The target is an SRPBCC domain-containing protein from Corynebacterium.

Target sequence: MGDISFTYVSFIFGVGPERVFEALTTPSDIEVYMLGTGPSSSWGTGDTVLWKSDAAGEFEDLGQKVTGVVPGEYVEYTWHPIQPMHRPLFSSDEDFEAALSERTTVRWSMEPFEDDGMAGTVLRLRHSGFDSPDSVMLQGVGDGWAFFVSSLKSYLERQA

Starting minibinder: SEVEKKAAFFLRIFRVFLQNSEDVIRYYKRKKERGDDDSEEDEEKLREAEEALKAFTSFFFFKLLKILLSS

In silico complex, binder last:
Amino acid sequence: MGDISFTYVSFIFGVGPERVFEALTTPSDIEVYMLGTGPSSSWGTGDTVLWKSDAAGEFEDLGQKVTGVVPGEYVEYTWHPIQPMHRPLFSSDEDFEAALSERTTVRWSMEPFEDDGMAGTVLRLRHSGFDSPDSVMLQGVGDGWAFFVSSLKSYLERQA
Amino acid sequence: SEVEKKAAFFLRIFRVFLQNSEDVIRYYKRKKERGDDDSEEDEEKLREAEEALKAFTSFFFFKLLKILLSS
């Protein structure tokens, strides 16, 4: 398990932590702000997390599992490793095969928050376990998380 | 048009990203100025927000440009 992590913090105003947790775990919410991609699970510790990588595709079991969950406080699950389809992103078979062994974990945490009389939730994403700053997975998820967390904030605040 | 709708949606998400970055940076800068901060953890959150703003602004800009040029 590597020691590099990606962390992103979002303020979501007008929405409590219970609603943020619901949005992170409910298929009808996820489908909207993740544009038809993302997880599906029963969200109990040890449960499988299925992942839909493309809006036109299917939910797949890529080996992801829930590692911890407390409704309204946090949810944590393992990430899927580099897949065979990612081979073109690597300059050699050796680099690709080394990347197959990388194992990472995603943790979403949330708590009530207030700034200048505006109540809401501070949401923190931590994606940890990357082997190096040059990890192909790290570079890919960084851009993706910035977009999808912004989409989630937009989605929730437009409903509030 | 479909290009215009896609660009408008993406621009909305980009503006939300920028607004969040400003809010997070402002919050932790104010907390630091008041002397209420928990020091290293708050400084880390501030630094991460500033780095995210710099790193992802180019990403959003070039993605928007690609959408507009796809017509």

All structures and changes in binding described here are computational predictions, not measurements.

The first variant combines I13L, F17Y, N20H and D23E, and is predicted to bind far more weakly than the starting design, our initial reference. In that reference, binder Ile13 lies against target Phe147, Ser150 and Ser151, and binder Phe17 against target Tyr8. Binder Asn20, also on helix 1, hydrogen-bonds to target Ser10 and the backbone of Val9 and Phe11. A histidine ring may fit that strand less well than a compact amide, but the variant has no reliable bound structure to confirm this.

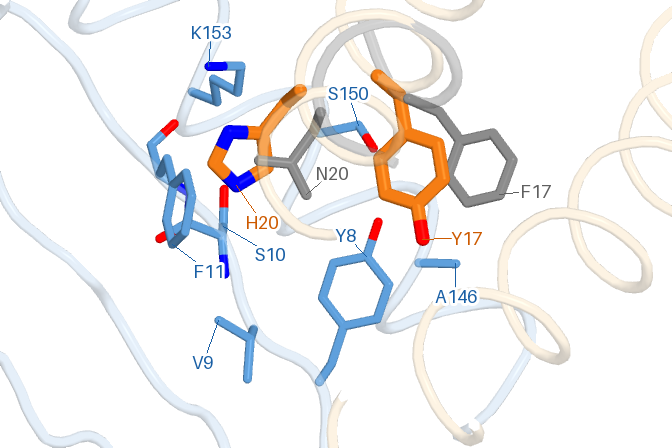
N20H and F17Y overlaid on the reference pose near target Tyr8, Val9, Ser10 and Phe11, with old side chains gray, new ones orange and target residues blue. Throughout, dashed lines are the polar contacts of just the one model drawn; the description keeps to bonds found in a majority of the models.

With D23N, K45A, R47K and F56G, predicted binding is about equivalent to the reference, which is retained. Glycine gives up the contacts of binder Phe56, on helix 2, with target Phe6, Gly142, Asp143 and Ala146. Meanwhile K45A removes a positive charge beside target Arg124, binder Tyr28 gains a hydrogen bond to that arginine, and binder Glu44 pairs with target Arg126. These gains may offset the missing ring.

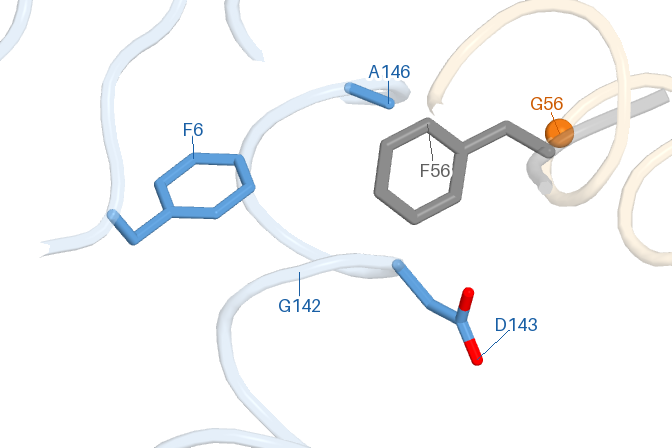
F56G beside target Phe6, Gly142, Asp143 and Ala146.

The model estimates that V16I, F17H, E48L and A52V together greatly diminish binding. In the reference, binder Val16 meets target Ser150, Lys153 and Ser154, binder Ala52 meets target Tyr8, and binder Glu48 forms a salt bridge with target Arg124. The swaps enlarge the first two and strip the charge from the third, so crowding and lost attraction are plausible causes, although the variant cannot be placed with confidence.

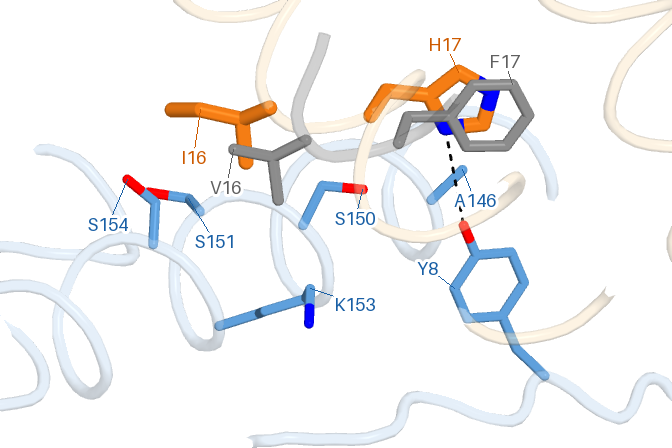
V16I and F17H with target Tyr8, Ser150, Lys153 and Ser154.

A variant carrying Y27R and F60I is expected to bind much more weakly than the reference. Binder Tyr27 ordinarily rests against target Phe11, Phe113 and Asp115, and binder Phe60 against target Phe147. Both swaps take an aromatic ring away from aromatic partners, which may be the cost. No dependable pose emerges, and their effects cannot be separated.

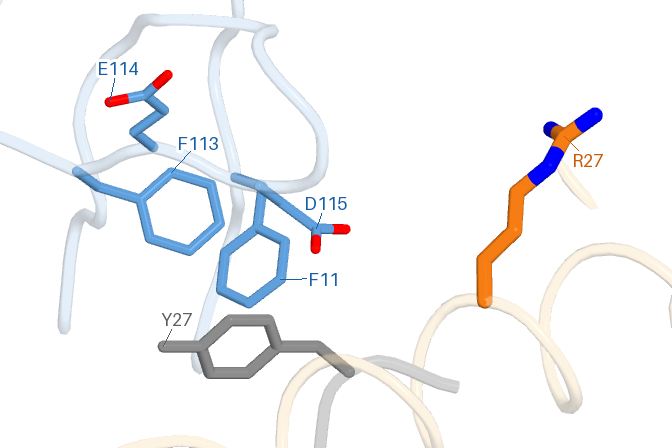
Y27R overlaid on the reference pose near target Phe11, Phe113, Glu114 and Asp115.

Against the reference, F17Y, N20A, A52F and F59L give far weaker predicted binding. Alanine cannot supply the side-chain hydrogen bonds that binder Asn20 makes to the target strand, and A52F puts a bulky ring where a methyl group meets target Tyr8. Either could disrupt the fit, but the variant's position on the target is unresolved.

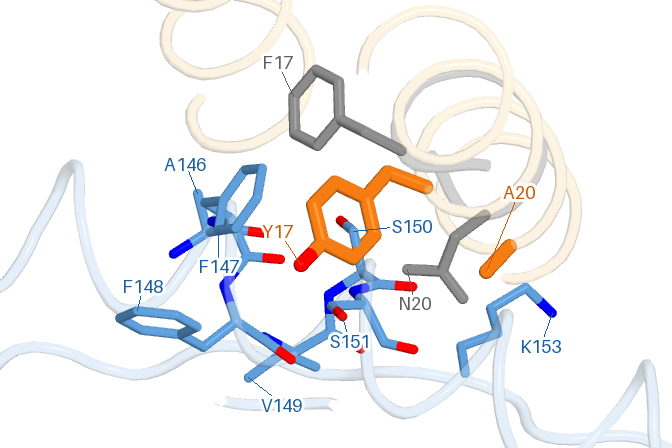
N20A and F17Y overlaid on the reference pose near target Ala146, Phe147, Ser150 and Lys153.

By the model's estimate, F17W, Y28E, K45E and F56L sharply reduce binding. Tryptophan demands more room than binder Phe17 occupies beside target Tyr8, and leucine lacks the flat face of binder Phe56. Since an earlier variant tolerates glycine at position 56, losing that ring seems an incomplete explanation, and there is no credible complex to inspect.

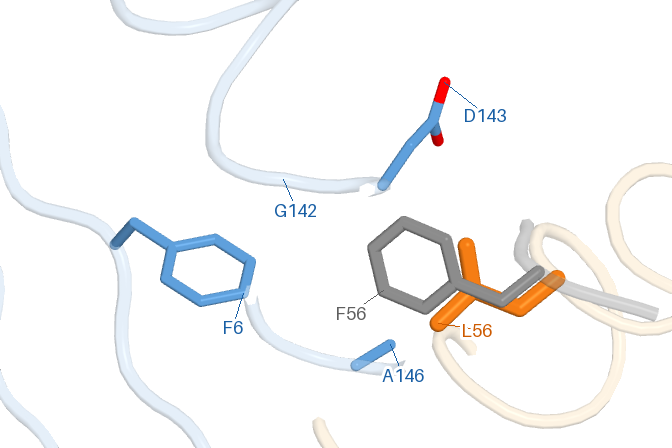
F56L among target Phe6, Gly142, Asp143 and Ala146.

The binder bearing R12Y, E41D, E48R and F56V is computed to bind far more weakly than the reference. R12Y removes a positive charge near target Arg158, but E48R turns a salt-bridge partner of target Arg124 into a like charge. Repulsion there, with binder Lys45 also near that arginine, is a reasonable suspect, though the model settles on no clear arrangement.

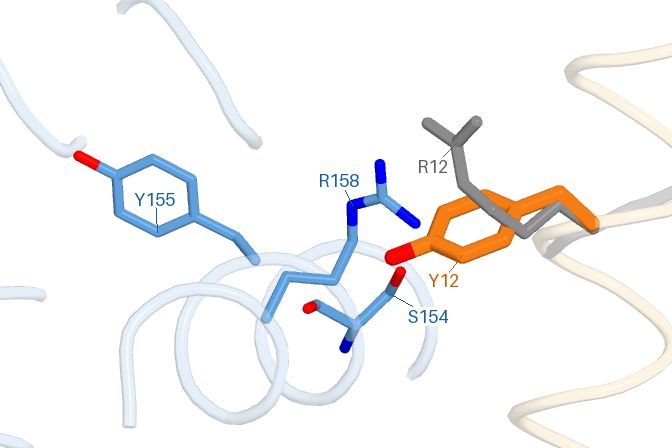
R12Y overlaid on the reference pose near target Ser154, Tyr155 and Arg158.

For I13F with D23P, modelled binding is much weaker than for the reference. Phenylalanine may be too large for the place binder Ile13 fills against the target helix. Binder Asp23 only grazes target Phe11 and Phe13, but proline lacks a backbone amide hydrogen and could distort helix 1. Without a trustworthy pose, both readings remain open.

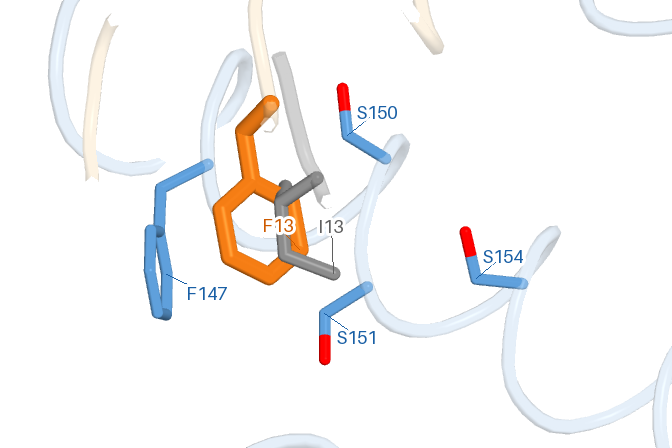
I13F beside target Phe147, Ser150, Ser151 and Ser154.

The model estimates that V16A and A52N boost binding. Binder Asn52 keeps the contact alanine makes with target Tyr8 and adds a hydrogen bond to the backbone of target Thr7, a natural role for an amide beside a strand. Binder Ala16 retains target Ser154 while withdrawing from Ser150 and Lys153. Binder Phe56 now reaches target Tyr8, and binder Phe59 reaches target Phe147, suggesting that the helices seat better. Neither swap is tested alone, and both pass into the new reference.

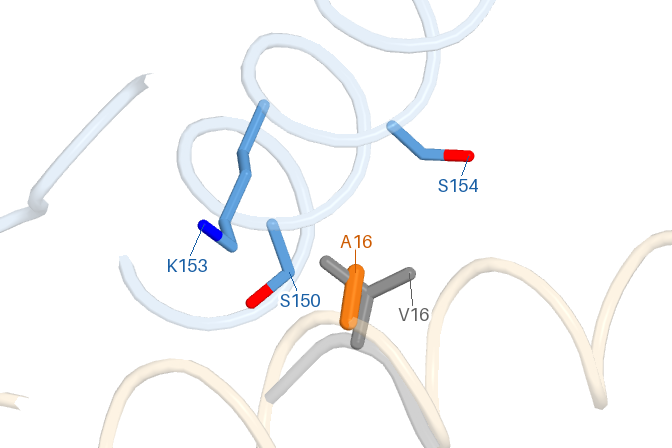
V16A with target Ser150, Lys153 and Ser154.

A variant with F17D, R26K, K45R and E48T is predicted to bind far more weakly than this reference. F17D replaces the ring against target Tyr8 with a carboxylate that is probably costly to bury, while K45R preserves the like charge near target Arg124. The bound geometry is too uncertain to assign blame.

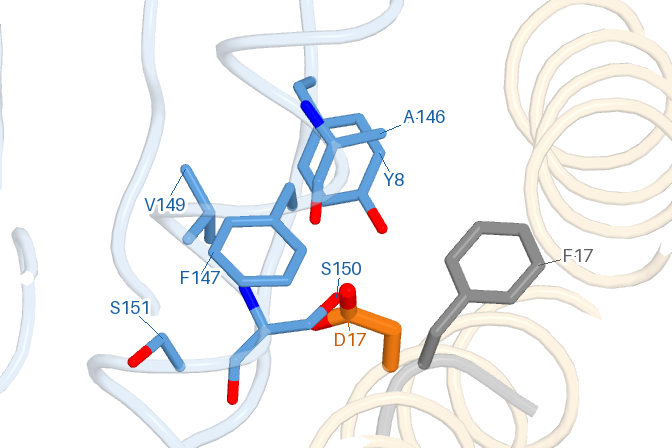
F17D overlaid on the reference pose near target Tyr8, Ala146, Phe147 and Ser150.

Compared with the reference, R26K and E48G give roughly equivalent computed binding. Binder position 26 has no lasting target contact with either side chain. Glycine loses the hydrogen bond from binder Glu48 to target Thr7, and binder Phe56 leaves target Tyr8, while binder Val24 gains target Val9. The glutamate appears dispensable here, but the swaps are not kept.

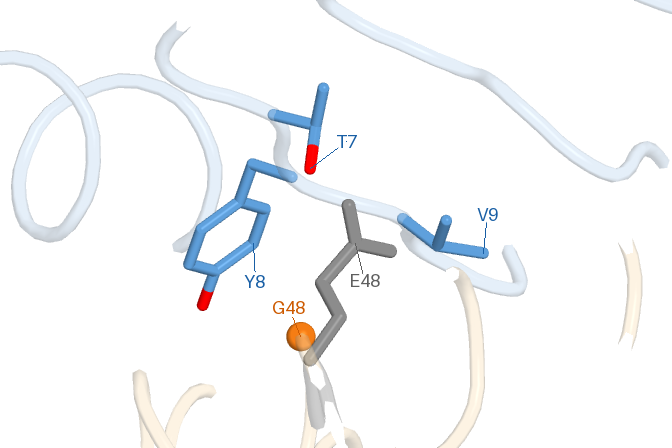
E48G beside target Thr7, Tyr8 and Val9.

According to the model, K45E, E48T, F61G and F62R strengthen binding. Where binder Lys45 sets a like charge beside target Arg124, Glu45 forms a salt bridge. Binder Thr48 only brushes target Thr7, binder Arg62 scarcely reaches target Asp143, and position 61 has no stable contact before or after. The charge reversal is thus the likeliest contributor, although it is not isolated and also appears in an earlier variant predicted to be far weaker. All four swaps enter the reference.

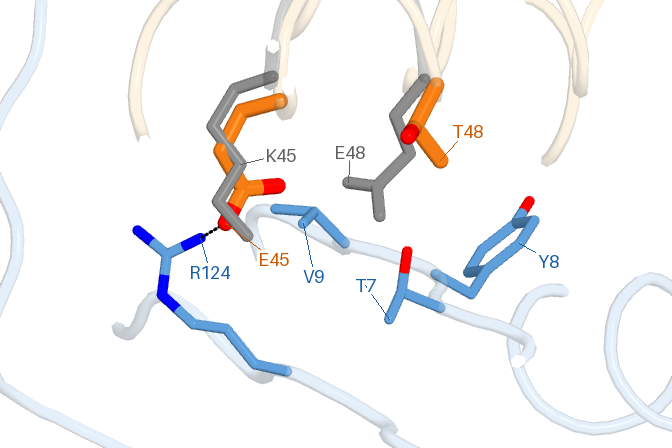
E48T and K45E with target Thr7, Tyr8, Val9 and Arg124.

With E45I and R62Y, the binder is expected to bind more weakly than the updated reference. Binder Ile45 trades the salt bridge for nonpolar contact with target Val9, and binder Tyr62 finds no steady partner. Binder Glu41 takes over the pairing with target Arg124, but binder Tyr28 and Asn52 lose their hydrogen bonds to target Arg124 and Thr7, and binder Phe17 leaves target Tyr8. These wider losses may explain the decline.

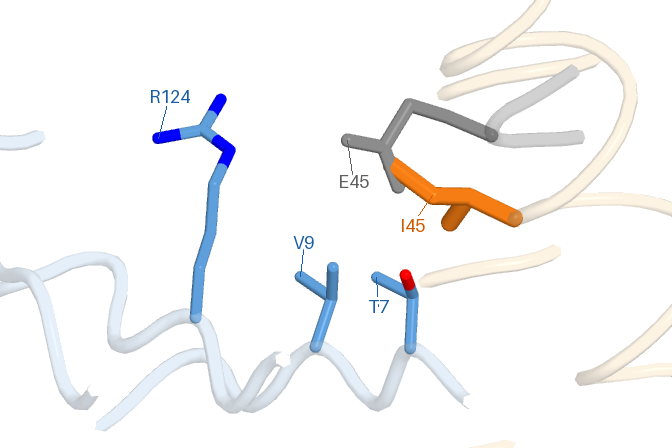
E45I near target Thr7, Val9 and Arg124.

Set against the reference, R12E, D23S, R34E and E45A are about equivalent in predicted binding and are not adopted. Binder Glu12 converts a like-charge encounter with target Arg158 into a salt bridge. Binder Ala45 gives up the bridge to target Arg124, which binder Glu41 again supplies, and positions 23 and 34 make little or no contact. The gains and losses plausibly cancel.

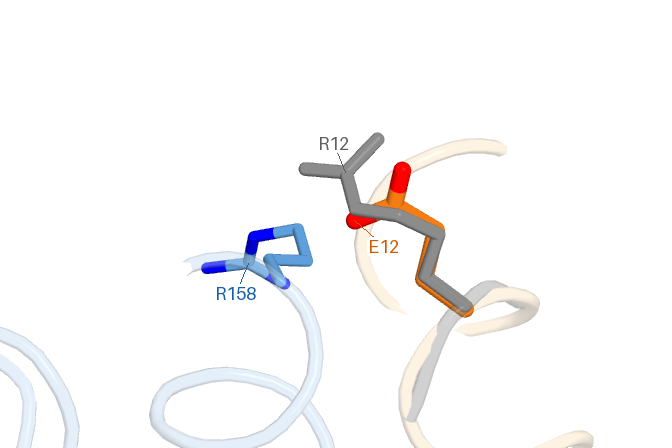
R12E beside target Arg158.

The model estimates that F9M, E45I, F56M and F59V diminish binding. Binder Met9 preserves contact with target Leu35, but binder Met56 loses target Phe6, Tyr8 and Gly142, and binder Val59 only skims target Asp143. The losses at binder Phe17, Tyr28 and Asn52 match those in the other E45I variant and do not occur with alanine, hinting that branched isoleucine disturbs the surrounding fit.

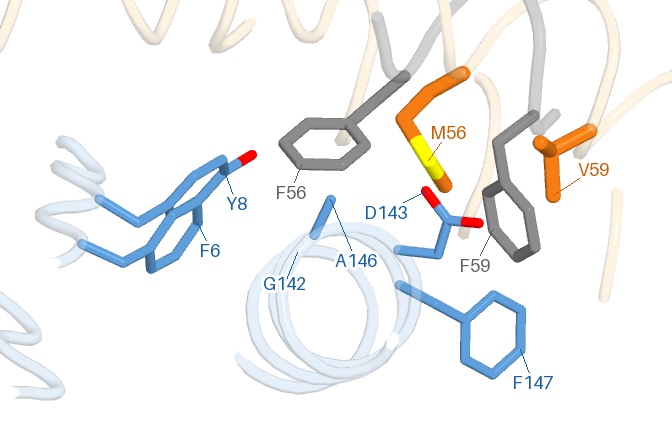
F56M and F59V with target Phe6, Tyr8, Gly142, Asp143 and Ala146.

A variant with K5R and L65A is computed to bind about as strongly as the reference, which stands. Neither binder position engages the target consistently before or after the swaps, in keeping with that result.

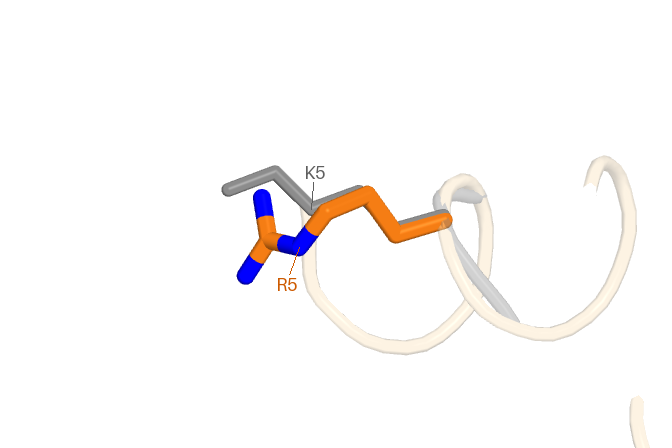
K5R on the binder, with no target residue near enough to be drawn.

The best design overall carries V16A, K45E, E48T, A52N, F61G and F62R, and is predicted, with a confidently modelled interface, to bind more strongly than the start.

Final sequence: SEVEKKAAFFLRIFRAFLQNSEDVIRYYKRKKERGDDDSEEDEEELRTAEENLKAFTSFFGRKLLKILLSS

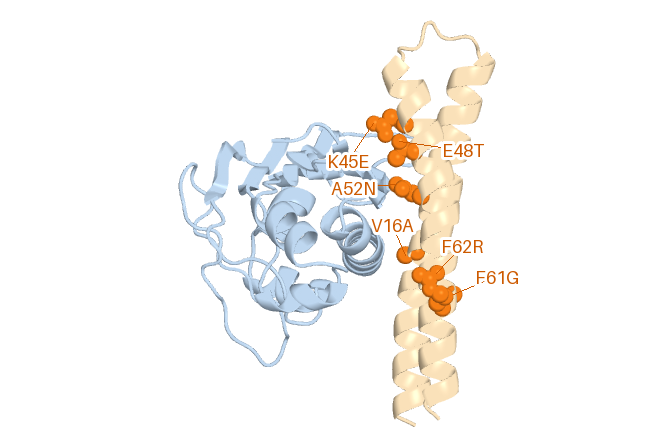
The final complex, with the target pale blue, the binder pale orange and side chains that differ from the start as orange spheres.

The predictions favor a binder that combines broad nonpolar packing with amides that reach the target's strand backbone. Binder Phe10, Ile13 and Phe60 gather around target Phe147, binder Phe17 and Phe56 meet target Tyr8, and binder Val24 and Tyr27 cover target Phe11. Asparagines at binder positions 20 and 52 supply the backbone hydrogen bonds, the latter favored together with a small residue at 16. Complementary charges complete the interface, with binder Glu45 facing target Arg124 and binder Arg30 facing target Asp115 and Asp116.

The predictions argue against isoleucine at binder position 45 and against replacing binder Ile13, Phe17, Asn20, Tyr27 or Phe60. Every variant altering one of those five fares far worse, although always alongside other swaps. Binder positions 5, 26, 61 and 65 appear permissive, and position 48 accepts a small, neutral side chain.